Side-chain replacements in a nanobody modelled against PqqD

The target is coenzyme PQQ synthesis protein D (PqqD) from Micromonosporaceae: MSEQQTTHRVDRARVVWRQTGQEIVVLDTVGAVYYGLDRSGALLWELLVTGTPESELVARLVRDAPVDPAQARKDVHTFLTELRRHGLLEPV

The starting binder is a 126-residue nanobody (VHH): QVQLVESGGGPVEAGGSLRLSCAASGRTSSISAMAWFRQAPGKEREFLSVLLWSGEVLSIADSVKGRFTMSRDPAKITVYLQMNGLKPEDTAVYYCAAAKIPGLTNLLSAESFGDWGQGTQVTVSS

Co-folded model of the target and the binder:
Amino acid sequence: MSEQQTTHRVDRARVVWRQTGQEIVVLDTVGAVYYGLDRSGALLWELLVTGTPESELVARLVRDAPVDPAQARKDVHTFLTELRRHGLLEPV
Amino acid sequence: QVQLVESGGGPVEAGGSLRLSCAASGRTSSISAMAWFRQAPGKEREFLSVLLWSGEVLSIADSVKGRFTMSRDPAKITVYLQMNGLKPEDTAVYYCAAAKIPGLTNLLSAESFGDWGQGTQVTVSS
Repeated sequence: MSEQQTTHRVDRARVVWRQTGQEIVVLDTVGAVYYGLDRSGALLWELLVTGTPESELVARLVRDAPVDPAQARKDVHTFLTELRRHGLLEPV
Repeated sequence: QVQLVESGGGPVEAGGSLRLSCAASGRTSSISAMAWFRQAPGKEREFLSVLLWSGEVLSIADSVKGRFTMSRDPAKITVYLQMNGLKPEDTAVYYCAAAKIPGLTNLLSAESFGDWGQGTQVTVSS
């Protein structure tokens, strides 16, 4: 029983996506824009589809795209910020 | 740093065809996407087509759909633009661009591409 973190989730009413190689292509059906996600972004996206706290995103980067924890926290923060700026996540 | 060199431009009669090439050299292992843009005199750079290196052509602009085809040489870091049914309106400098895709990248925006070739002139006469 601990303090709950915000759950971040892809706005499935707005976007569609598909895997291509180790990358994901996202179509924003409202903005009519294609976004590319690299290998690390694709790993995080898979968690965001079902909904995930930021700490799980950081843990995934540390595990699977070995970066130190401080850099992983910065990278996840930047990634989430960009996704929200473009309207690709559900409102919190 | 990636160096991009376009070739294959030149004069062509309306209705004709050209094939542009773009060869990449230098730190090419960082390239995840390559694209073609063009810029006509007095206009902004126009997106034409983009591919992800791990996949096939992702998108092509409506203005050239059915006439232009982007492709790549899987053995090299080289992309092509096959241009058929050329019109005087296609007269422009054609640019090749490359990017690494760090996190989230808008694949239709010129600002997402950090490496550019010098351009090759295509001139379509009526």

The site comprises target strands bearing Val25 and Tyr34 to Leu37, the adjoining loop residue Asp38, and a helix bearing Glu82, Leu83 and His86. The binder's CDR3 loop runs along target residues 34 to 38, while CDR2 rests on target Val25 and Tyr34. Numbering is sequential along each chain and follows no antibody scheme.

All structures and binding effects here are model predictions, not experimental findings. Each step is made on, and compared with, the baseline: the best design up to that point. Every replacement is in the binder.

Step 1. L52V/S59V/L104Q/L108E alters CDR2 and CDR3. Binder Leu52 packs against target Val25, while binder Ser59 and Leu108 lie at the margin of target Tyr34. Binder Leu104 sits among target Tyr35, Leu37, Glu82, Leu83, His86 and Leu88. The variant's predicted hold on the target is much weaker, and the baseline stays. No reliable pose emerges. Placing polar glutamine in a largely hydrophobic pocket is a plausible cause, although the other replacements may contribute.

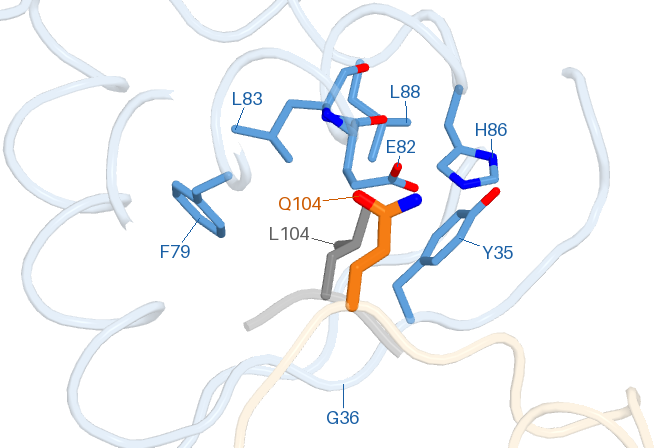
L104Q overlaid on the baseline pose near target Tyr35, Leu83 and His86, with the old side chain gray, the new one orange and target residues blue. In every panel, a dashed line is a polar contact in that particular model; a bond that most other predictions lack is treated as absent in the text.

Step 2. L52P/S54T/I101L/T105L again spans both loops. Binder Leu52 contacts target Val25, and binder Ser54 grazes target Thr20. Binder Ile101 covers target Gly36, Leu37 and Asp38, and binder Thr105 pairs its backbone with that of target Gly36. The computed effect on binding is strongly unfavorable, so the set is dropped. The model cannot place this binder with confidence. Proline may distort CDR2, or losing the β-branched residues at 101 and 105 may loosen CDR3.

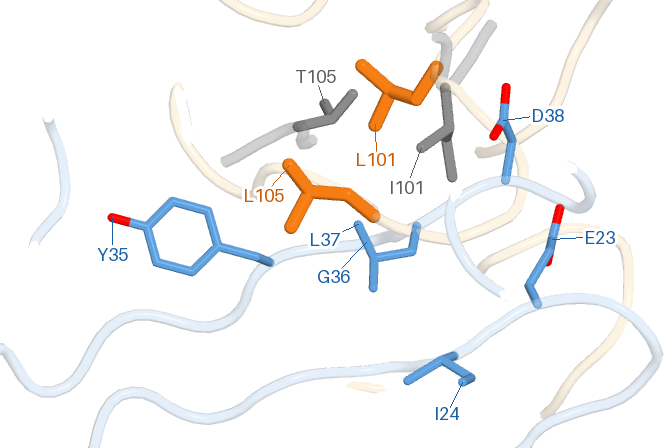
T105L and I101L overlaid on the baseline pose near target Gly36, Leu37 and Asp38.

Step 3. P102V/N106S changes CDR3, where binder Pro102 brushes target Asp38 and binder Asn106 packs against target Tyr35. The prediction is a large improvement, and this variant becomes the baseline. Binder Val102 and Ser106 keep the same partners, so their contacts do not explain the gain. Removing the proline ring might let the loop settle better against the target, but neither replacement is tested alone.

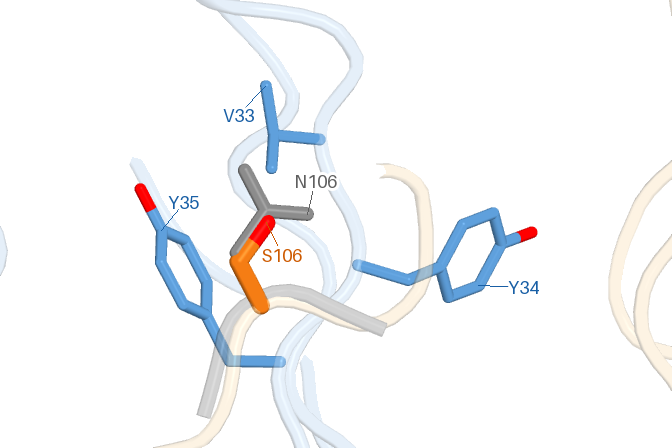
N106S beside target Val33, Tyr34 and Tyr35.

Step 4. G103N adds a side chain at CDR3 Gly103, whose backbone hydrogen-bonds to target Asp38, including to its main chain. The replacement is expected to weaken the complex greatly and is not kept. The variant has no dependable pose. The close approach to the target probably requires glycine's small size or its unusual freedom of backbone angles.

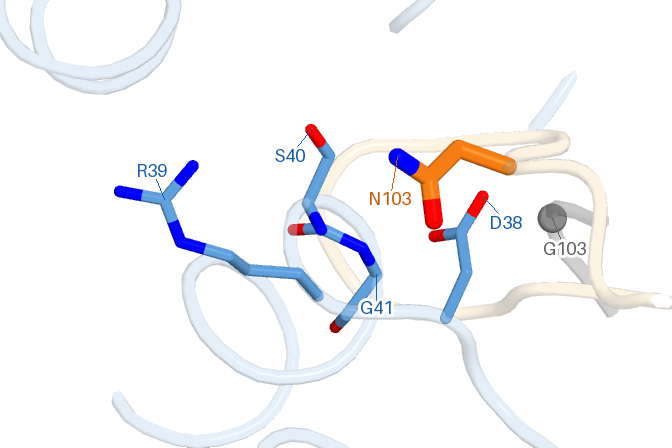
G103N overlaid on the baseline pose near target Asp38, Arg39 and Ser40.

Step 5. S32G/L58V/S59G/L108F touches each CDR. Binder Ser32 hydrogen-bonds to target Glu23. Binder Leu58 packs on target Val25 and Tyr34, and its backbone hydrogen-bonds to that tyrosine, which binder Ser59 and Leu108 also contact. The modelled hold is far weaker, and the baseline stands. Binder Gly32 has no stable partner, Val58 and Gly59 only skim target Tyr34, and binder Phe108 packs on target Val33 instead. Binder Ser54 gains a hydrogen bond to target Glu23, while binder Leu104 loses target His86. Thinner coverage of target Tyr34 likely contributes to the loss.

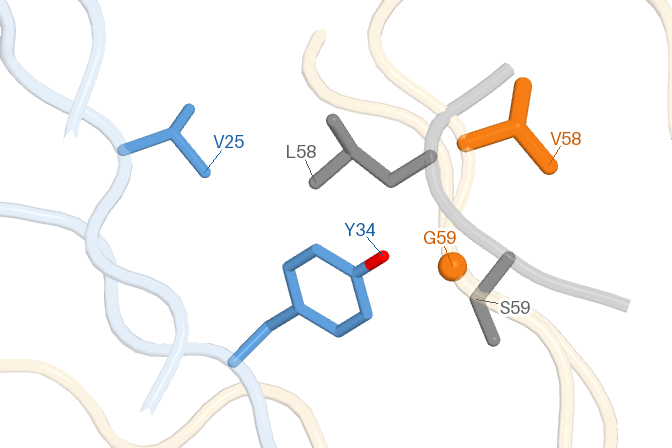
L58V and S59G beside target Val25 and Tyr34.

Step 6. L52T/S54E/S106V/L107V changes CDR2 and CDR3. Binder Leu52 packs on target Thr20 and Val25, binder Ser54 hydrogen-bonds to target Thr20, and binder Ser106 contacts target Tyr35. Binder Leu107 pairs its backbone with target Tyr34 and lies over target residues 34 to 36. The predicted effect is highly unfavorable, and the set is discarded. No trustworthy pose is found. Shortening both leucines may remove needed packing, and the new glutamate could be repelled by target Glu23.

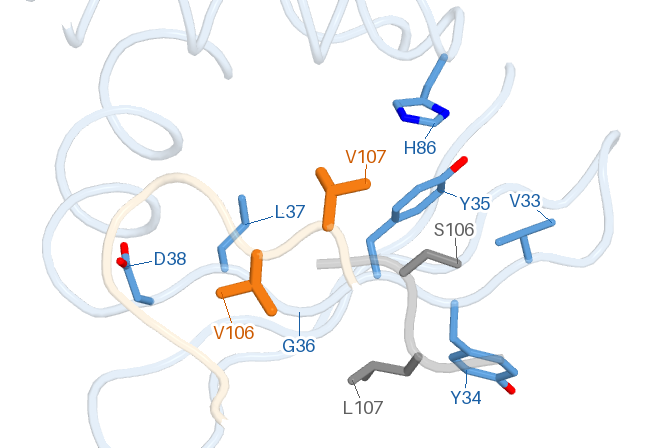
L107V and S106V overlaid on the baseline pose near target Tyr34, Tyr35 and Gly36.

Step 7. G103L/S106G replaces the binder glycine bonded to target Asp38 and the binder serine resting on target Tyr35. The computed result is a major setback, leaving the baseline in place. The binder's position is again uncertain. As with asparagine in step 4, a side chain at 103 is the likely obstacle, though glycine at 106 could also make the loop too flexible.

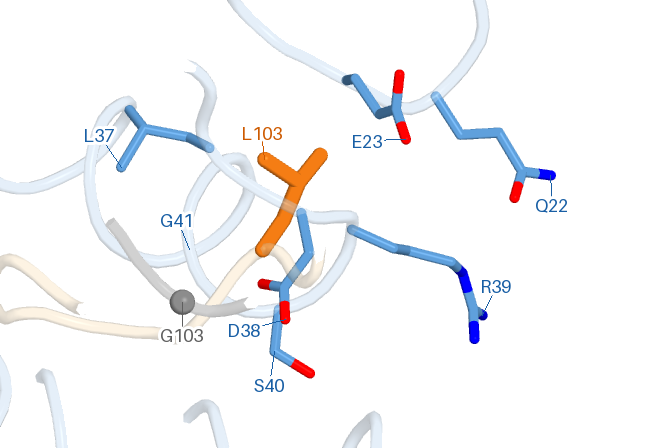
G103L overlaid on the baseline pose near target Leu37, Asp38 and Arg39.

Step 8. S32Y/L52I replaces CDR1 Ser32, which hydrogen-bonds to target Glu23, and CDR2 Leu52, which packs on target Thr20 and Val25. The pair is expected to weaken the complex substantially and is not adopted. Binder Ile52 keeps the leucine's partners, while binder Tyr32 packs on target Glu23 and hydrogen-bonds to target Thr20. Binder Ser54 loses its bond to that threonine, and binder Leu107 loses target Gly36. The bulky ring or the altered branching may nudge the binder out of position.

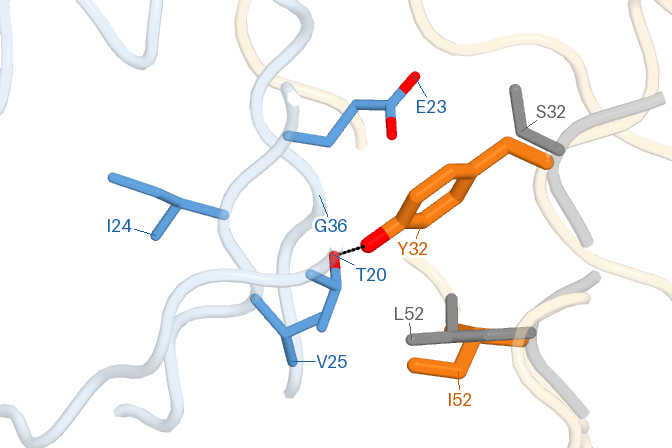
S32Y and L52I beside target Thr20, Glu23 and Val25.

Step 9. W53R replaces a CDR2 tryptophan that makes no sustained contact with the target. The predicted hold is stronger, and the variant becomes the baseline. Binder Arg53 has no lasting partner either, and the hydrogen bond from binder Ser54 to target Thr20 disappears, which suggests that this bond is dispensable. The contacts leave the gain unexplained; a changed loop shape or longer-range attraction to acidic target residues is possible.

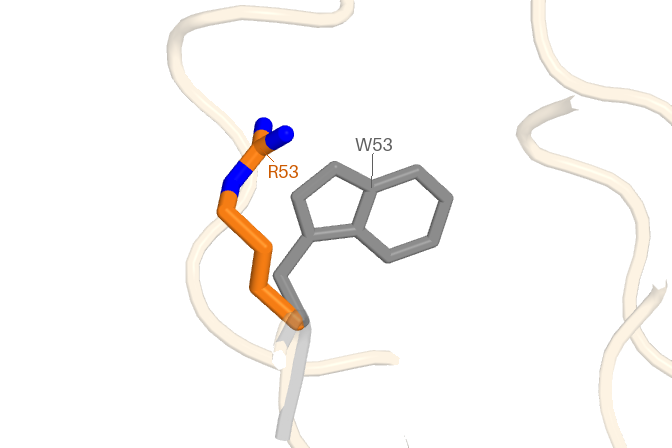
W53R, with no target residue near enough to be drawn.

Step 10. G114A adds a methyl group late in CDR3, where the binder glycine has no stable contact with the target. The modelled effect on binding is sharply unfavorable, and the glycine is retained. The variant yields no reliable pose. Direct contacts offer no explanation, but glycine may permit a backbone shape that positions the rest of the loop.

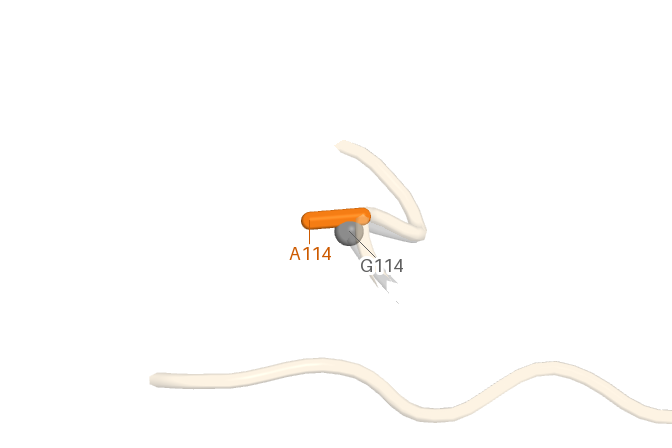
G114A overlaid on the baseline pose, with no target residue near enough to be drawn.

Step 11. A99L/V102G/S106N/L108G lies entirely in CDR3. Binder Ala99 has no steady partner, binder Val102 grazes target Asp38, binder Ser106 packs on target Tyr35, and binder Leu108 lightly touches target Ala32, Val33 and Tyr34. The predicted change is about neutral, so the baseline is kept. Binder Leu99, Gly102 and Asn106 behave like their predecessors, and Gly108 skims only target Tyr34. Binder Gly103 loses its main-chain pairing with target Asp38. These positions appear tolerant, although opposing effects could cancel.

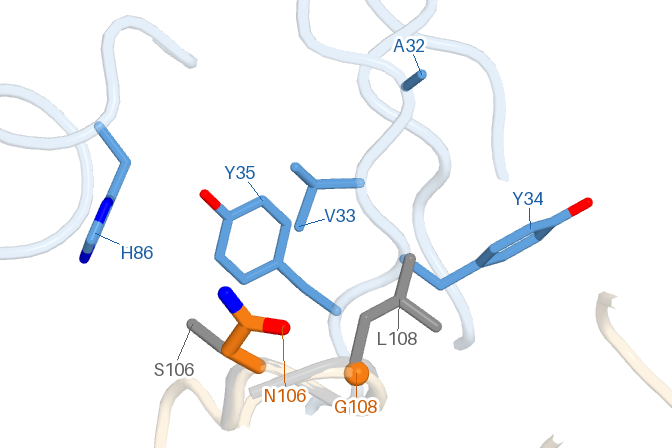
S106N and L108G beside target Val33, Tyr34 and Tyr35.

Step 12. S54N/A99L/L108Q/F113Y changes CDR2 and CDR3. Binder Ser54 brushes target Thr20, binder Leu108 brushes target residues 32 to 34, and binder Ala99 and Phe113 have no lasting target contacts. The set is expected to strengthen the complex and becomes the baseline. Binder Gln108 now packs on target Tyr34 and hydrogen-bonds to its backbone, while the other positions show no new contacts. An amide suits an exposed strand backbone in a way leucine cannot, making Gln108 a likely but unproven source of the gain.

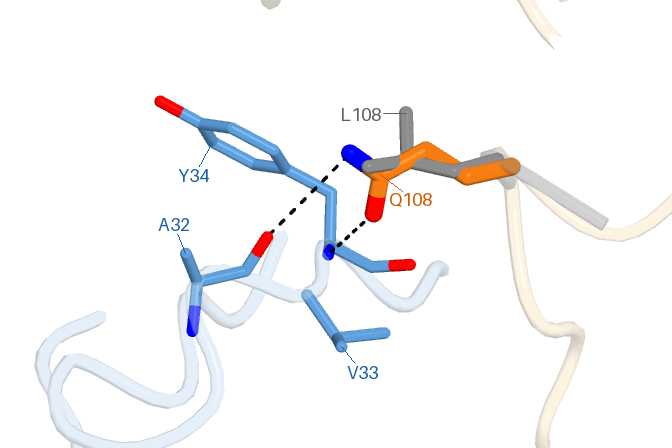
L108Q beside target Ala32, Val33 and Tyr34.

Step 13. I101P replaces CDR3 Ile101, which packs against target Glu23, Gly36, Leu37 and Asp38. The computed hold is much weaker, and isoleucine stays. Binder Pro101 makes no sustained contact, binder Ser32 loses its bond to target Glu23, and binder Leu104 loses target Leu88. Proline probably lacks the reach to cover this patch and may also bend the loop.

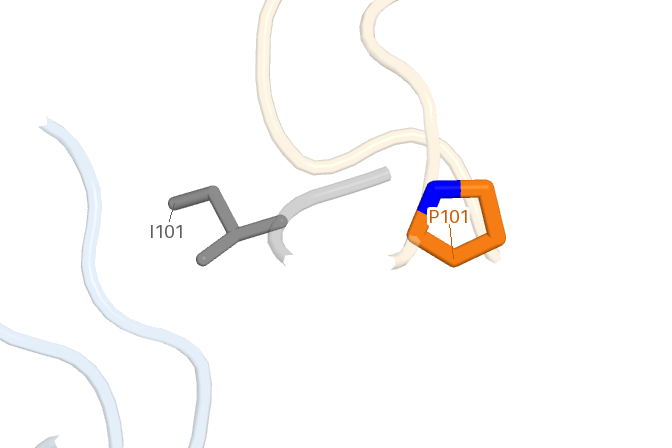
I101P with the earlier binder overlaid on the new pose and no target residue near enough to be drawn.

Step 14. L104V shortens the CDR3 side chain lodged among target Tyr35, Leu37, Glu82, Leu83, His86 and Leu88. The predicted effect is roughly neutral, and the baseline keeps leucine. Binder Val104 gives up target His86 and Leu88, retains the other partners and gains target Phe79. The pocket seems to accept a smaller side chain that is still hydrophobic.

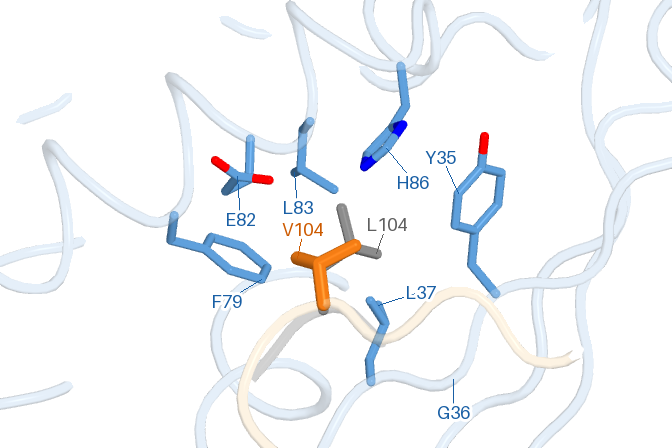
L104V among target Tyr35, Leu37, Phe79, Glu82 and Leu83.

Step 15. V102A/S106P replaces binder Val102, at the fringe of target Asp38, and binder Ser106, against target Tyr35. The modelled outcome is essentially neutral, and neither replacement is carried forward. Both new residues keep the same contacts. The backbone at 106 evidently accommodates proline, and position 102 seems to need little bulk.

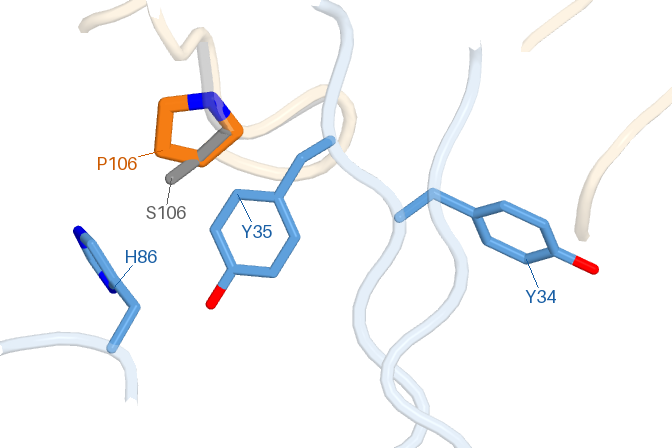
S106P near target Tyr34, Tyr35 and His86.

Step 16. E56Y/L107M replaces CDR2 Glu56, which forms a salt bridge with target Arg18, and CDR3 Leu107, which pairs with the backbone of target Tyr34 and covers target residues 34 to 36. The complex is expected to be about as strong as before, so the baseline remains. Binder Tyr56 packs on target Arg18, and binder Met107 reproduces the leucine's contacts. Ring packing may compensate for the lost salt bridge, and methionine appears to supply similar hydrophobic coverage.

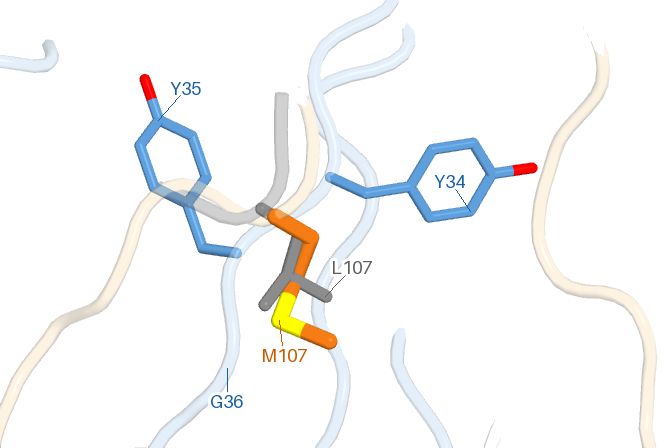
L107M against target Tyr34, Tyr35 and Gly36.

Step 17. I101M/S106P replaces binder Ile101, over target Glu23 and residues 36 to 38, and binder Ser106, on target Tyr35. The predicted hold is practically unchanged, and the baseline is retained. Both new residues preserve these contacts. Unlike proline in step 13, methionine at 101 seems long and flexible enough to cover the patch.

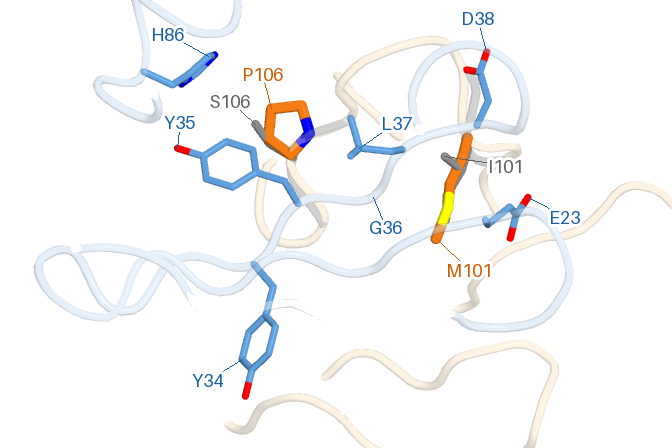
I101M and S106P near target Glu23, Tyr35, Gly36, Leu37 and Asp38.

The best design is the step 12 variant, W53R/S54N/A99L/P102V/N106S/L108Q/F113Y relative to the start. It has a confidently modelled interface and is predicted to bind far better than the starting nanobody.

Final sequence: QVQLVESGGGPVEAGGSLRLSCAASGRTSSISAMAWFRQAPGKEREFLSVLLRNGEVLSIADSVKGRFTMSRDPAKITVYLQMNGLKPEDTAVYYCAALKIVGLTSLQSAESYGDWGQGTQVTVSS

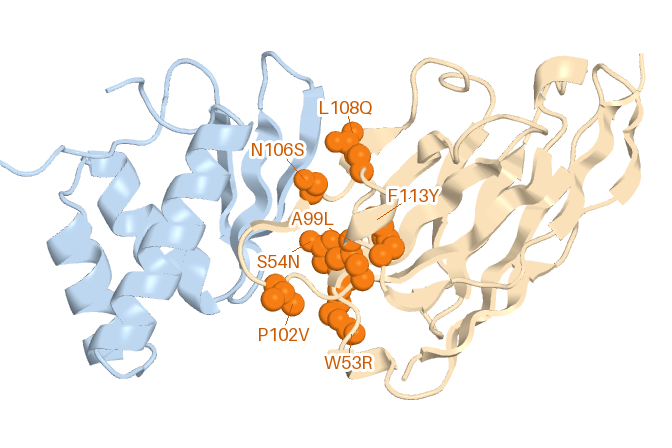
The final complex, with the target pale blue, the binder pale orange and side chains that differ from the start shown as orange spheres.

The predictions favor a CDR3 that pairs its backbone with the target strand, through binder Leu107 to target Tyr34, binder Thr105 to target Gly36 and binder Gly103 to target Asp38. Hydrophobic side chains flank this pairing: isoleucine or methionine at binder position 101, leucine or methionine at 107, and leucine or valine at 104, in the pocket between target Tyr35, Leu37 and the helix. Glutamine at 108 can bond to the backbone of target Tyr34. Positions 102 and 106 accept several small or medium residues.

Outside CDR3, the favored designs keep binder Leu52 and Leu58 on target Val25, binder Leu58 and Ser59 on target Tyr34, and binder Ser32 bonded to target Glu23, although these are changed only in combinations. Arginine is preferred to tryptophan at binder position 53, and the salt bridge to target Arg18 appears replaceable. The predictions argue most clearly against proline at binder position 101 and against replacing binder Gly103 or Gly114, and more tentatively against a polar residue at 104.